# Minibinder Mutations on the Ferric Uptake Regulation Protein

The target is the ferric uptake regulation protein (Fur) from Pseudomonadota, a bacterial regulator that controls genes in response to iron. The binder is a small helical protein.

Target sequence: MANSNALRKAGLKVTTPRLRILEFLETSDQRHVTAEDVYRALLGTDEEVGLATIYRVLTQFEQAGMVQRHHFESERSVFELGTGVGPCHHDHLVCERCGAVLEFRDDAIEAAQQRIAAERGFKVTDHSLYIHGVCDTCQREAAERGR

Starting binder sequence: SNKNSPEYQKIEKKIMRMWIVFQRFYQKLKKLFKNGDYEEFEAVYKVFKSLYKRLHKLMKKNNFNPKLLKVLERQMKEIEKLYKKVKKALQ

This is the structural model for those sequences.
């Protein structure tokens, strides 16, 4: 999870470069990225970081269990968020009033998606469910104002 | 926009991943300010501001959920006010 709590739990100092690299990993469209991918994303920005530093930070993340390193084509390392660190297979409720995000997983929803996919001949590789609405807190606050 | 198109679904997924990370930073910054952890606040704020600029641009370009865009802008203004106080305290 891209926040300073993840770094602290890993025993790493909270620094802007580490936070930015972690945020890149969580928000990237690519599950597997190279140090060069990170470098290019930061190049020319206020957050520009040298390639050697990025590689060192990713290695520190690997040693702390925050990322997994894979060797691709024997000479190239790719990195992905470790199990339990990155996006889990969770669905999300999003409040349109306060922006809060509530994570959930429901076996009935998972089963329905698998059944629908099978009926249509789809092989499921990924899914995302975002339910927009108004959270309990915002509903109560609105009711208090309307009284 | 076509909310059922593959292009829209890809953009929504990207925006929501960024949104989730943004909300975690937002809550963390408020806690750091309350606790007086101003040096860490400054480090987290730099990434938060960068993420705000990227997320705001992406949401606006795609006319994505104007209600959430207003929330984003309000949260940024709130944190900027806190940051001004943090900067003054760290002088």

Everything here is computed rather than measured: the structures are predicted, and each effect is judged from the modelled binding interface.

The site combines the target's N-terminal segment and first helices with strands and loops around Val94, Cys98 and Tyr130. In the starting model, the binder's helix 1 runs along much of this surface. Helix 2 lies near the target's Val14, Thr16, Leu19 and Arg20, and helix 3 meets the loop at Glu96, Arg97 and Cys98.

Each mutant is compared with the best design so far, called the template. A mutant predicted to be better becomes the new template.

## Mutant 1: Arg17→Lys/Ser50→Val

Problem: In the template, Arg17 on helix 1 forms a salt bridge with the target's Asp29, and Ser50 on helix 2 hydrogen-bonds to the target's Glu47. Does Arg17→Lys/Ser50→Val reduce how well the binder is predicted to hold the target?

Solution: Yes, the predicted hold is greatly reduced, so the template stays. Lys17 now hydrogen-bonds to the backbone of the target's Ser28, without the salt bridge to Asp29. Val50 only grazes the target's Arg20. Valine's side chain cannot hydrogen-bond to Glu47, which may contribute, but the two mutations are not separated.

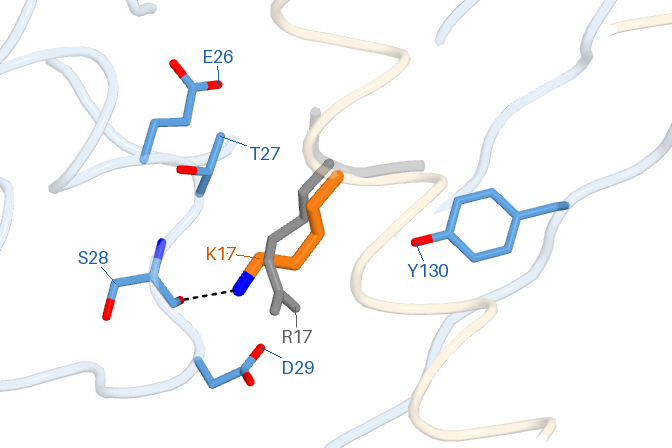
Arg17→Lys, with the old side chain gray, the new one orange, and target residues including Thr27, Ser28 and Asp29 blue. In every panel, a dashed line is a polar contact in that particular model; a bond that most other predictions lack is treated as absent in the text.

## Mutant 2: Lys13→Met/Ala43→Ile

Problem: Lys13 on helix 1 forms a salt bridge with the target's Asp126. Ala43 on helix 2 makes a backbone hydrogen bond to the target's Thr16. Is the Lys13→Met/Ala43→Ile variant expected to keep, gain or lose binding?

Solution: It is predicted to gain binding, and it becomes the new template. Ile43 packs against the target's Val14 and Thr15, while Met13 lies only lightly against Ser128 and Tyr130. The larger hydrophobic side chain at 43 probably covers more of the target, though the pair is tested only together.

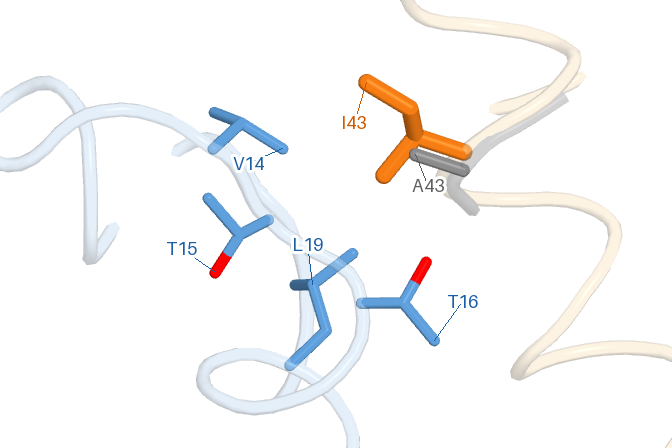
Ala43→Ile beside the target's Val14, Thr15, Thr16 and Leu19.

## Mutant 3: Trp19→Tyr

Problem: Trp19 on helix 1 packs on the target's Gly99 and hydrogen-bonds to its backbone. Is it true that Trp19→Tyr would leave predicted binding unaffected?

Solution: Yes, predicted binding is essentially unaffected, and the template stays. Tyr19 keeps the hydrogen bond to the backbone of Gly99 but loses the close packing. Both side chains are aromatic and can hydrogen-bond, which may be why the exchange is tolerated.

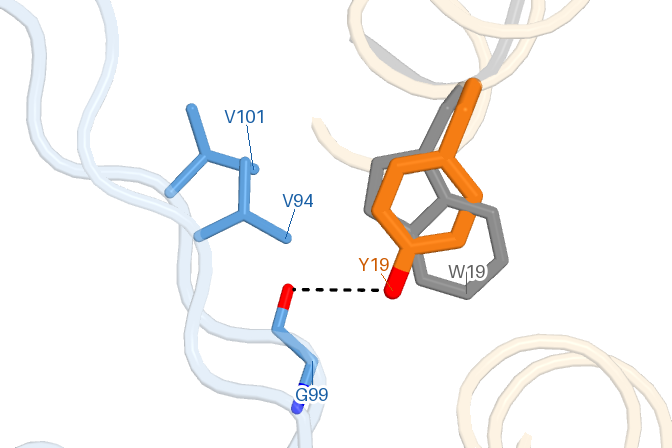
Trp19→Tyr near the target's Val94, Gly99 and Val101.

## Mutant 4: Lys28→Pro/Lys67→Thr/Val71→Lys

Problem: Lys28, late in helix 1, packs on the target's Asn5 and hydrogen-bonds to it. On helix 3, Lys67 packs on the target's Glu96 and Val71 on Cys98. Is the Lys28→Pro/Lys67→Thr/Val71→Lys variant a predicted improvement over the template?

Solution: No, it is predicted to be on par, and the template stays. Pro28 has no lasting contact and Thr67 only skims Glu96 and Arg97. Lys71 still packs on Cys98 and adds a hydrogen bond to its backbone. Nearby, Arg74 and Gln75 lose their hydrogen bonds to the target's backbone. The contacts alone do not explain why so many losses cost so little.

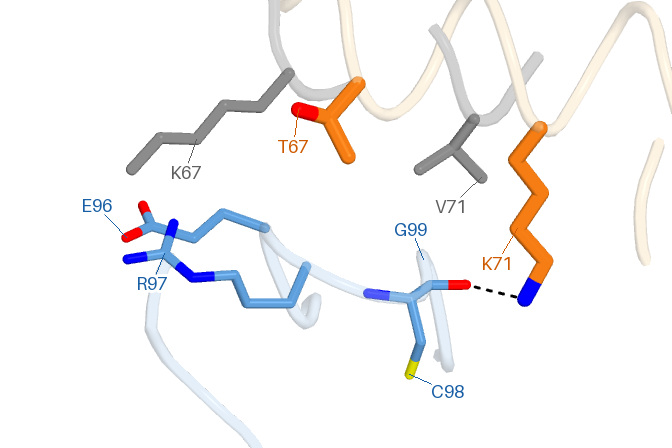
Lys67→Thr and Val71→Lys near the target's Glu96, Arg97, Cys98 and Gly99.

## Mutant 5: Met13→Leu

Problem: Met13, near the start of helix 1, lies lightly against the target's Ser128 and Tyr130. What is the likely effect of Met13→Leu?

Solution: The prediction is no real change, so the template stays. Leu13 packs more definitely on Tyr130, while Val21 elsewhere on the helix gives up its contact with the target's Glu26. Methionine and leucine are both hydrophobic and similar in size, which probably explains the near tie.

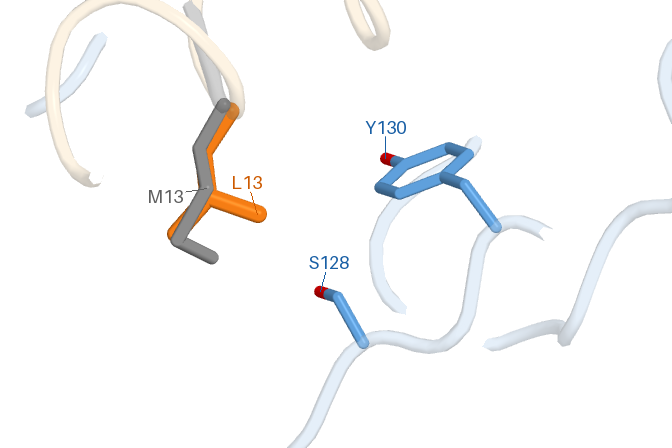
Met13→Leu beside the target's Ser128 and Tyr130.

## Mutant 6: Lys14→Glu/Arg17→Lys/Ile43→Val

Problem: On helix 1, Lys14 hydrogen-bonds to the backbone of the target's Thr27. Arg17 does the same with Thr27 and Ser28, and packs on Asp29 and Pro87. Ile43 on helix 2 packs on the target's Val14 and Thr15. Does Lys14→Glu/Arg17→Lys/Ile43→Val improve or worsen predicted binding?

Solution: It worsens predicted binding by a wide margin, and the template stays. Glu14 finds no lasting partner, and Lys17 only brushes Thr27, Ser28 and Asp29. Val43 keeps its packing and also reaches Thr16. Glutamate reverses the charge close to the target's acidic Glu26 and Asp29, a plausible part of the loss, but the three mutations are not separated.

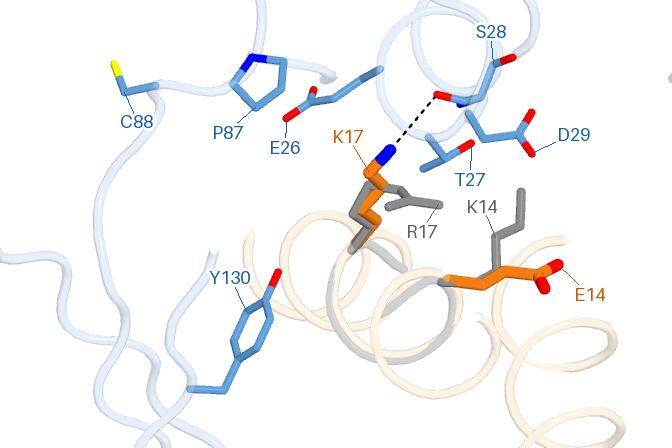
Lys14→Glu and Arg17→Lys near the target's Glu26, Thr27, Ser28 and Asp29.

## Mutant 7: Lys14→Ser/Met18→His/Val21→Leu

Problem: Three helix 1 residues face the target's Thr27: Lys14 hydrogen-bonds to its backbone, while Met18 and Val21 pack on it, Val21 also touching Glu26. Does Lys14→Ser/Met18→His/Val21→Leu reduce the predicted hold?

Solution: Yes, the predicted hold is greatly reduced, and the template stays. The model does not settle on a reliable placement for this mutant, so there are no new contacts to read and no way to say which mutation matters most.

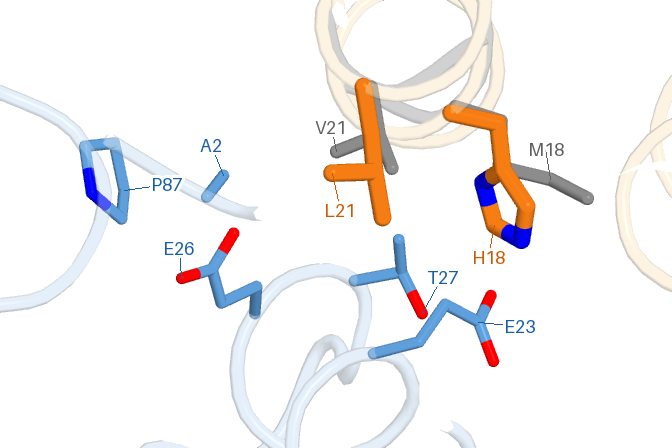
Met18→His and Val21→Leu near the target's Glu23, Glu26 and Thr27.

## Mutant 8: Lys28→Asn

Problem: In the template, Lys28 packs on and hydrogen-bonds to the target's Asn5. Is the Lys28→Asn variant expected to keep, gain or lose binding?

Solution: It is predicted to gain binding, and it becomes the new template. Asn28 packs on the target's Asn3 and hydrogen-bonds to both the side chain and the backbone of Ser4. On helix 2, Glu40 now packs on Ser4, and Ile43 on Thr16. A short, neutral, polar side chain seems to suit this polar stretch. As a single mutation, the change can be credited with the predicted gain.

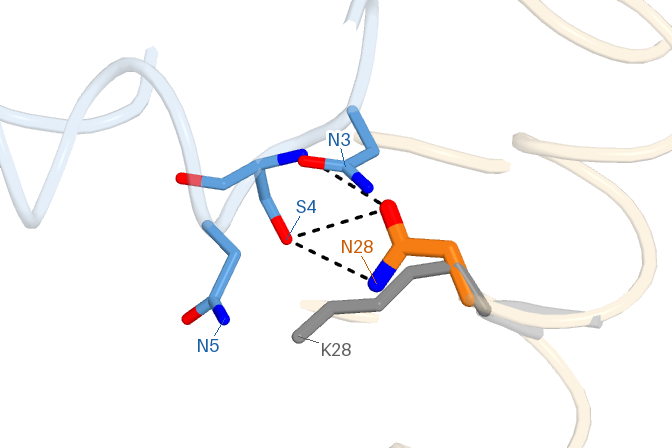
Lys28→Asn beside the target's Asn3, Ser4 and Asn5.

## Mutant 9: Val47→Glu/Arg54→Lys/Gln75→Leu

Problem: On helix 2, Val47 packs on the target's Thr16, Leu19 and Arg20, and Arg54 forms a salt bridge with Glu23 despite sitting near Arg20. Gln75 on helix 3 hydrogen-bonds to the backbone of the target's Cys98. Would Val47→Glu/Arg54→Lys/Gln75→Leu leave predicted binding unaffected?

Solution: No, predicted binding drops sharply, and the template stays. The mutant has no dependable modelled placement, so contacts cannot explain the fall or divide it among the three mutations.

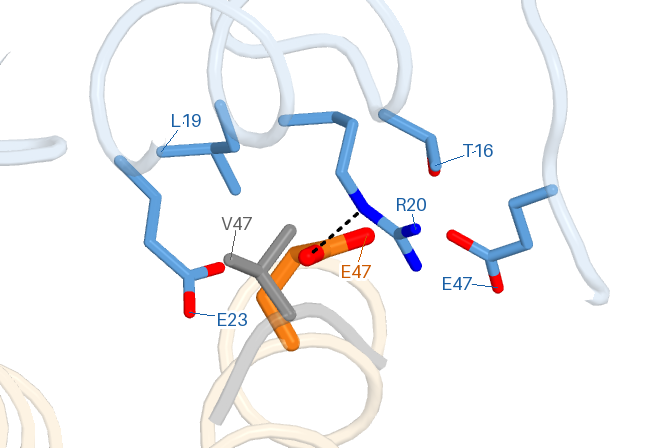
Val47→Glu near the target's Thr16, Leu19, Arg20, Glu23 and Glu47.

## Mutant 10: Arg17→Ser/Val71→Ile

Problem: Arg17 packs on the target's Thr27, hydrogen-bonds to its backbone and forms a salt bridge with Asp29. Val71 on helix 3 packs on Arg97. Is the Arg17→Ser/Val71→Ile variant a predicted improvement over the template?

Solution: No, it is a predicted step backward, and the template stays. Ser17 barely reaches the target, whereas Ile71 spreads over Glu96, Arg97, Cys98 and Gly99. Asn65 also loses its hydrogen bonds to Glu96 and His132. Serine is short and uncharged, so it cannot replace arginine's salt bridge; the wider packing at 71 apparently does not compensate.

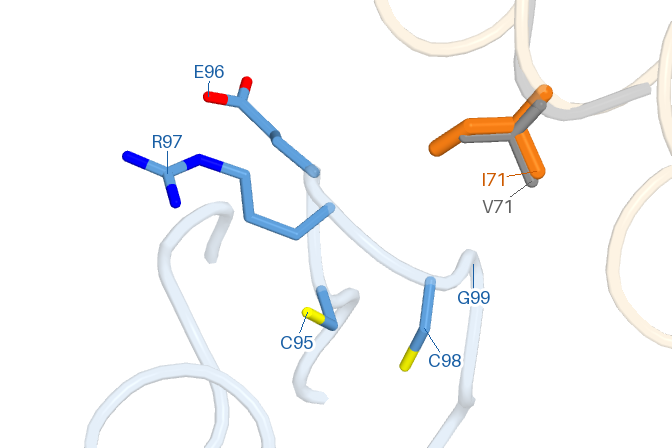
Val71→Ile near the target's Glu96, Arg97, Cys98 and Gly99.

## Mutant 11: Trp19→Phe/Arg24→Ser/Leu51→Ser

Problem: Trp19 packs on the target's Gly99 and hydrogen-bonds to its backbone. Arg24, also on helix 1, packs on Met1 and forms salt bridges with Glu26 and Glu103. Leu51 on helix 2 packs on Glu23. What is the likely effect of Trp19→Phe/Arg24→Ser/Leu51→Ser?

Solution: The prediction is a gain in binding, and this mutant becomes the new template. Phe19 packs on Val94 and Gly99. Ser24 still touches Met1 and hydrogen-bonds to Asn3 and to the backbone of Ala2. Ser51 hydrogen-bonds to Glu23, a more natural match for an acidic residue than leucine. Arg54 also gains a salt bridge with Glu47. Which mutation helps most is unresolved.

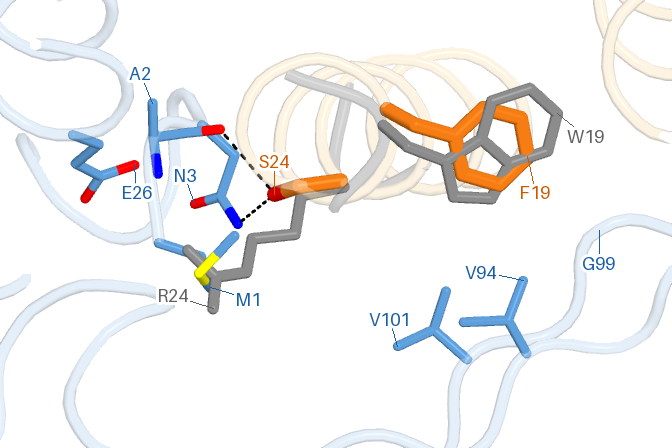
Trp19→Phe and Arg24→Ser near the target's Met1, Ala2, Asn3, Val94 and Gly99.

## Mutant 12: Ile20→Arg/Ile43→Arg

Problem: Ile20 on helix 1 packs on the target's Met1, His92 and Val101. Ile43 on helix 2 packs on Val14, Thr15 and Thr16, with a backbone hydrogen bond to Thr16. Does Ile20→Arg/Ile43→Arg improve or worsen predicted binding?

Solution: It worsens predicted binding by a wide margin, and the template stays. Arg20 keeps His92 and Val101 but loses Met1. Arg43 gains a hydrogen bond to the backbone of Val14 and keeps its own backbone bond to Thr16, but its packing goes. Charged side chains are probably a poor trade for hydrophobic ones here.

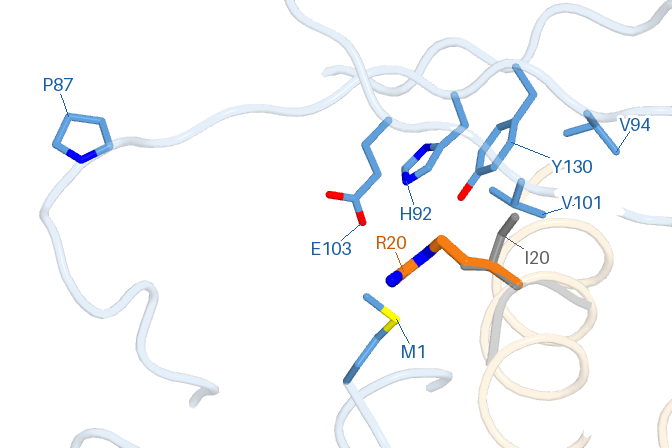
Ile20→Arg near the target's Met1, His92, Val94 and Val101.

## Mutant 13: Lys31→Gln

Problem: Lys31, toward the end of helix 1, has no lasting contact with the target. Does Lys31→Gln reduce the predicted hold?

Solution: No, the predicted hold is essentially unaffected, and the template stays. Gln31 also makes no lasting contact, which fits the neutral result. The one listed change is elsewhere, where Arg17 packs on the target's Pro87.

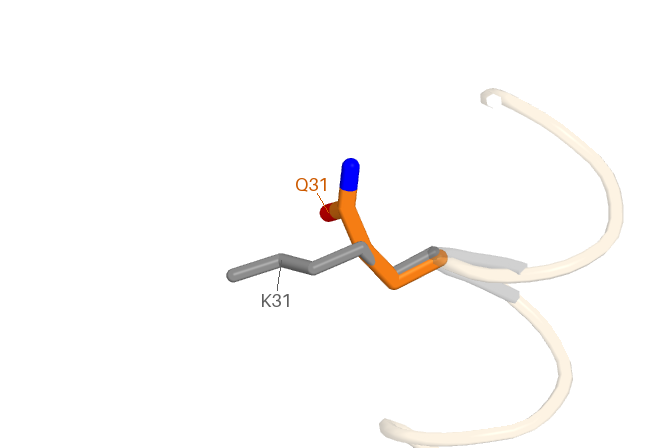
Lys31→Gln, with no target residue close enough to be drawn.

## Mutant 14: Phe25→Leu/Ile43→Lys

Problem: Phe25 on helix 1 packs on the target's Ala2, Asn3 and Glu23. Ile43 packs on Val14, Thr15 and Thr16 and makes its backbone hydrogen bond to Thr16. Is the Phe25→Leu/Ile43→Lys variant expected to keep, gain or lose binding?

Solution: It is predicted to lose binding heavily, and the template stays. Leu25 merely grazes Glu23. Lys43 keeps Val14 and the backbone bond to Thr16 but no longer packs on the two threonines. Leucine is smaller than phenylalanine and lacks its ring, which may explain the lost contact at 25. The pair's effects remain unseparated.

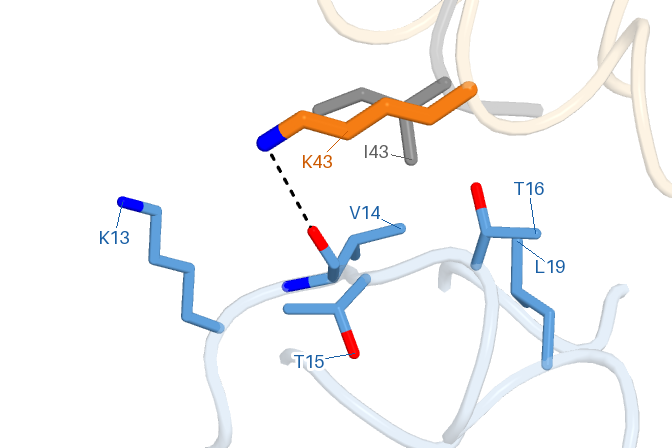
Ile43→Lys near the target's Val14, Thr15, Thr16 and Leu19.

## Mutant 15: Ile43→Val/Val47→Tyr/Arg54→Trp

Problem: On helix 2, Ile43 packs on the target's Val14, Thr15 and Thr16, and Val47 on Thr16, Leu19 and Arg20. Arg54 forms salt bridges with Glu23 and Glu47. Would Ile43→Val/Val47→Tyr/Arg54→Trp leave predicted binding unaffected?

Solution: No, predicted binding drops sharply, and the template stays. The binder moves to a different place on the target: Tyr47 meets Thr34, Glu36 and Arg76, Trp54 packs on Phe72, and Val43 only skims Arg40. The two bulky aromatic side chains may not fit the original site, though the mutant cannot show which change causes the move.

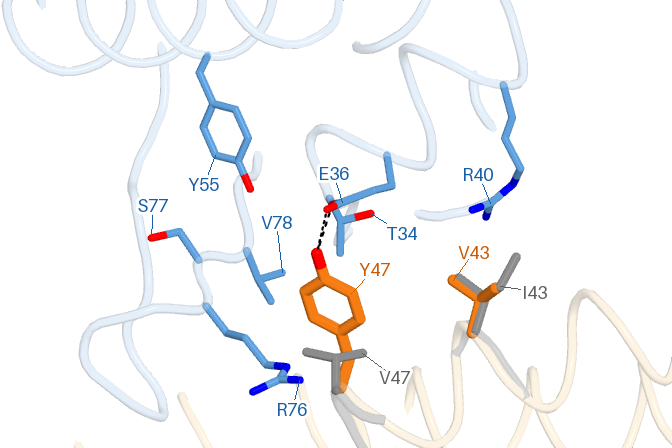
Ile43→Val and Val47→Tyr, with the old binder laid onto the new pose, near the target's Thr34, Glu36, Arg40 and Arg76.

## Mutant 16: Ile20→Val/Ser50→Leu/Arg54→Ile

Problem: Ile20 packs on the target's Met1, His92 and Val101. Ser50 hydrogen-bonds to Glu47, and Arg54 forms salt bridges with Glu23 and Glu47. Is the Ile20→Val/Ser50→Leu/Arg54→Ile variant a predicted improvement over the template?

Solution: No, it is a large predicted step backward, and the template stays. Val20 loses Met1 but touches Tyr130, Leu50 packs on Arg20, and Ile54 has no lasting contact. Isoleucine is uncharged and cannot form arginine's salt bridges, a likely contributor among three untangled changes.

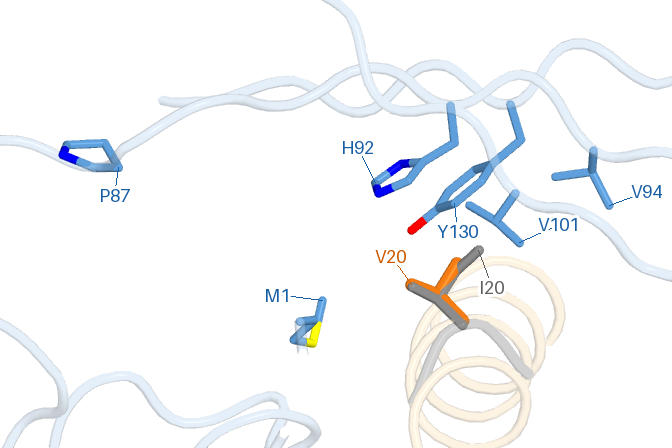
Ile20→Val near the target's Met1, His92, Val101 and Tyr130.

## Mutant 17: Ile20→Val/Glu40→Gln/Lys67→Arg

Problem: Ile20 packs as before. Glu40 on helix 2 hydrogen-bonds to the target's Ser4, forms a salt bridge with Arg8 and packs on Val14. Lys67 on helix 3 pairs with Glu96. What is the likely effect of Ile20→Val/Glu40→Gln/Lys67→Arg?

Solution: The prediction is a large loss in binding, and the template stays. Gln40 keeps only Val14; being neutral, it cannot form the salt bridge with Arg8, which may matter. Arg67 keeps Glu96 but sits near the like-charged Arg97. Val20 again loses Met1, while reaching Pro87 and Tyr130. No single mutation can be blamed.

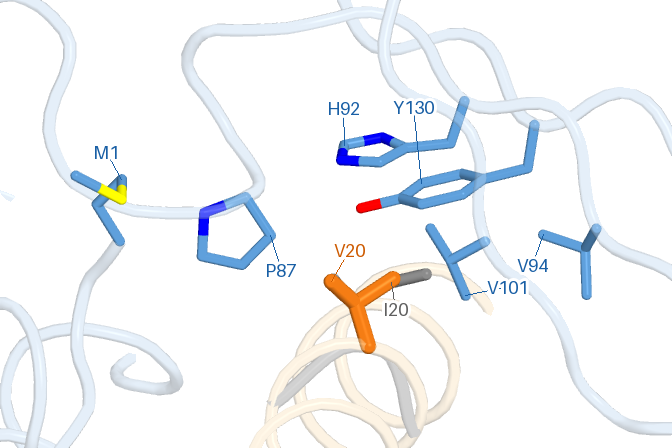
Ile20→Val near the target's Met1, Pro87, His92, Val101 and Tyr130.

## Mutant 18: Met18→Asn/Val47→Thr

Problem: Met18 on helix 1 packs on the target's Thr27, and Val47 on helix 2 packs on Thr16, Leu19 and Arg20. Does Met18→Asn/Val47→Thr improve or worsen predicted binding?

Solution: It worsens predicted binding by a wide margin, and the template stays. Both replacements are more polar than the originals, which may weaken the packing, but the model gives no trustworthy placement to confirm this.

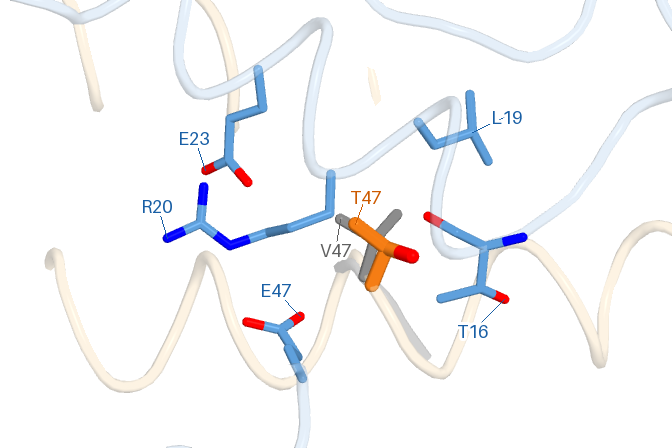
Val47→Thr, laid onto the earlier design's pose, near the target's Thr16, Leu19, Arg20 and Glu23.

## The final design

The best design is mutant 11, which carries Lys13→Met, Ala43→Ile, Lys28→Asn, Trp19→Phe, Arg24→Ser and Leu51→Ser. It is predicted to be far better than the start.

Final binder sequence: SNKNSPEYQKIEMKIMRMFIVFQSFYQNLKKLFKNGDYEEFEIVYKVFKSSYKRLHKLMKKNNFNPKLLKVLERQMKEIEKLYKKVKKALQ

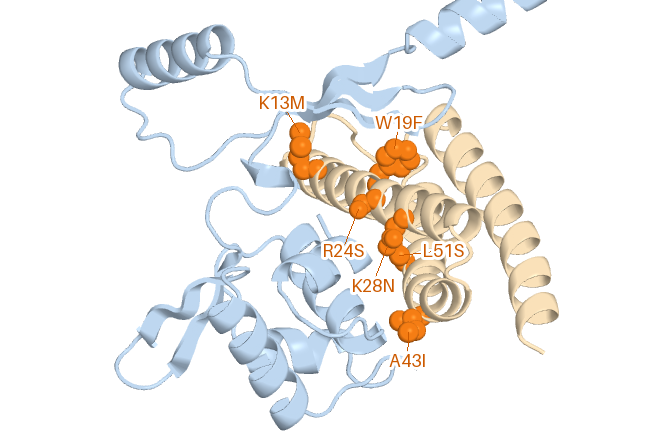
The whole final complex, with the target pale blue, the binder pale orange, and the side chains that differ from the start shown as orange spheres.

## What this target wants from a binder

The predictions favor a helix 1 that changes character along its length. Lys14 and Arg17 serve the target's Thr27 and Asp29, and every replacement tried there falls in a losing mutant. Met18, Ile20 and Phe25 supply hydrophobic packing, and their replacements also appear only in losing combinations. Position 19 accepts different aromatic side chains. Near the target's first residues, small polar side chains look best: Asn28 is supported on its own, Ser24 only as part of a group.

On helix 2, the predictions favor isoleucine at 43 and valine at 47, facing Val14, Thr16 and Leu19. Lysine or arginine at 43, and glutamate, threonine or tyrosine at 47, all occur in strongly losing mutants. Around this patch, Glu40 pairs with Arg8, Arg54 with Glu23 and Glu47, and Ser50 and Ser51 hydrogen-bond to Glu47 and Glu23. It seems wise to keep these polar partners and avoid hydrophobic replacements at 50 and 54.

Helix 3 appears more forgiving at 67 and 71, where one combined change is neutral, while Met13→Leu and Lys31→Gln are neutral alone. Most other losses come from combined mutations, so these position-by-position lessons remain provisional.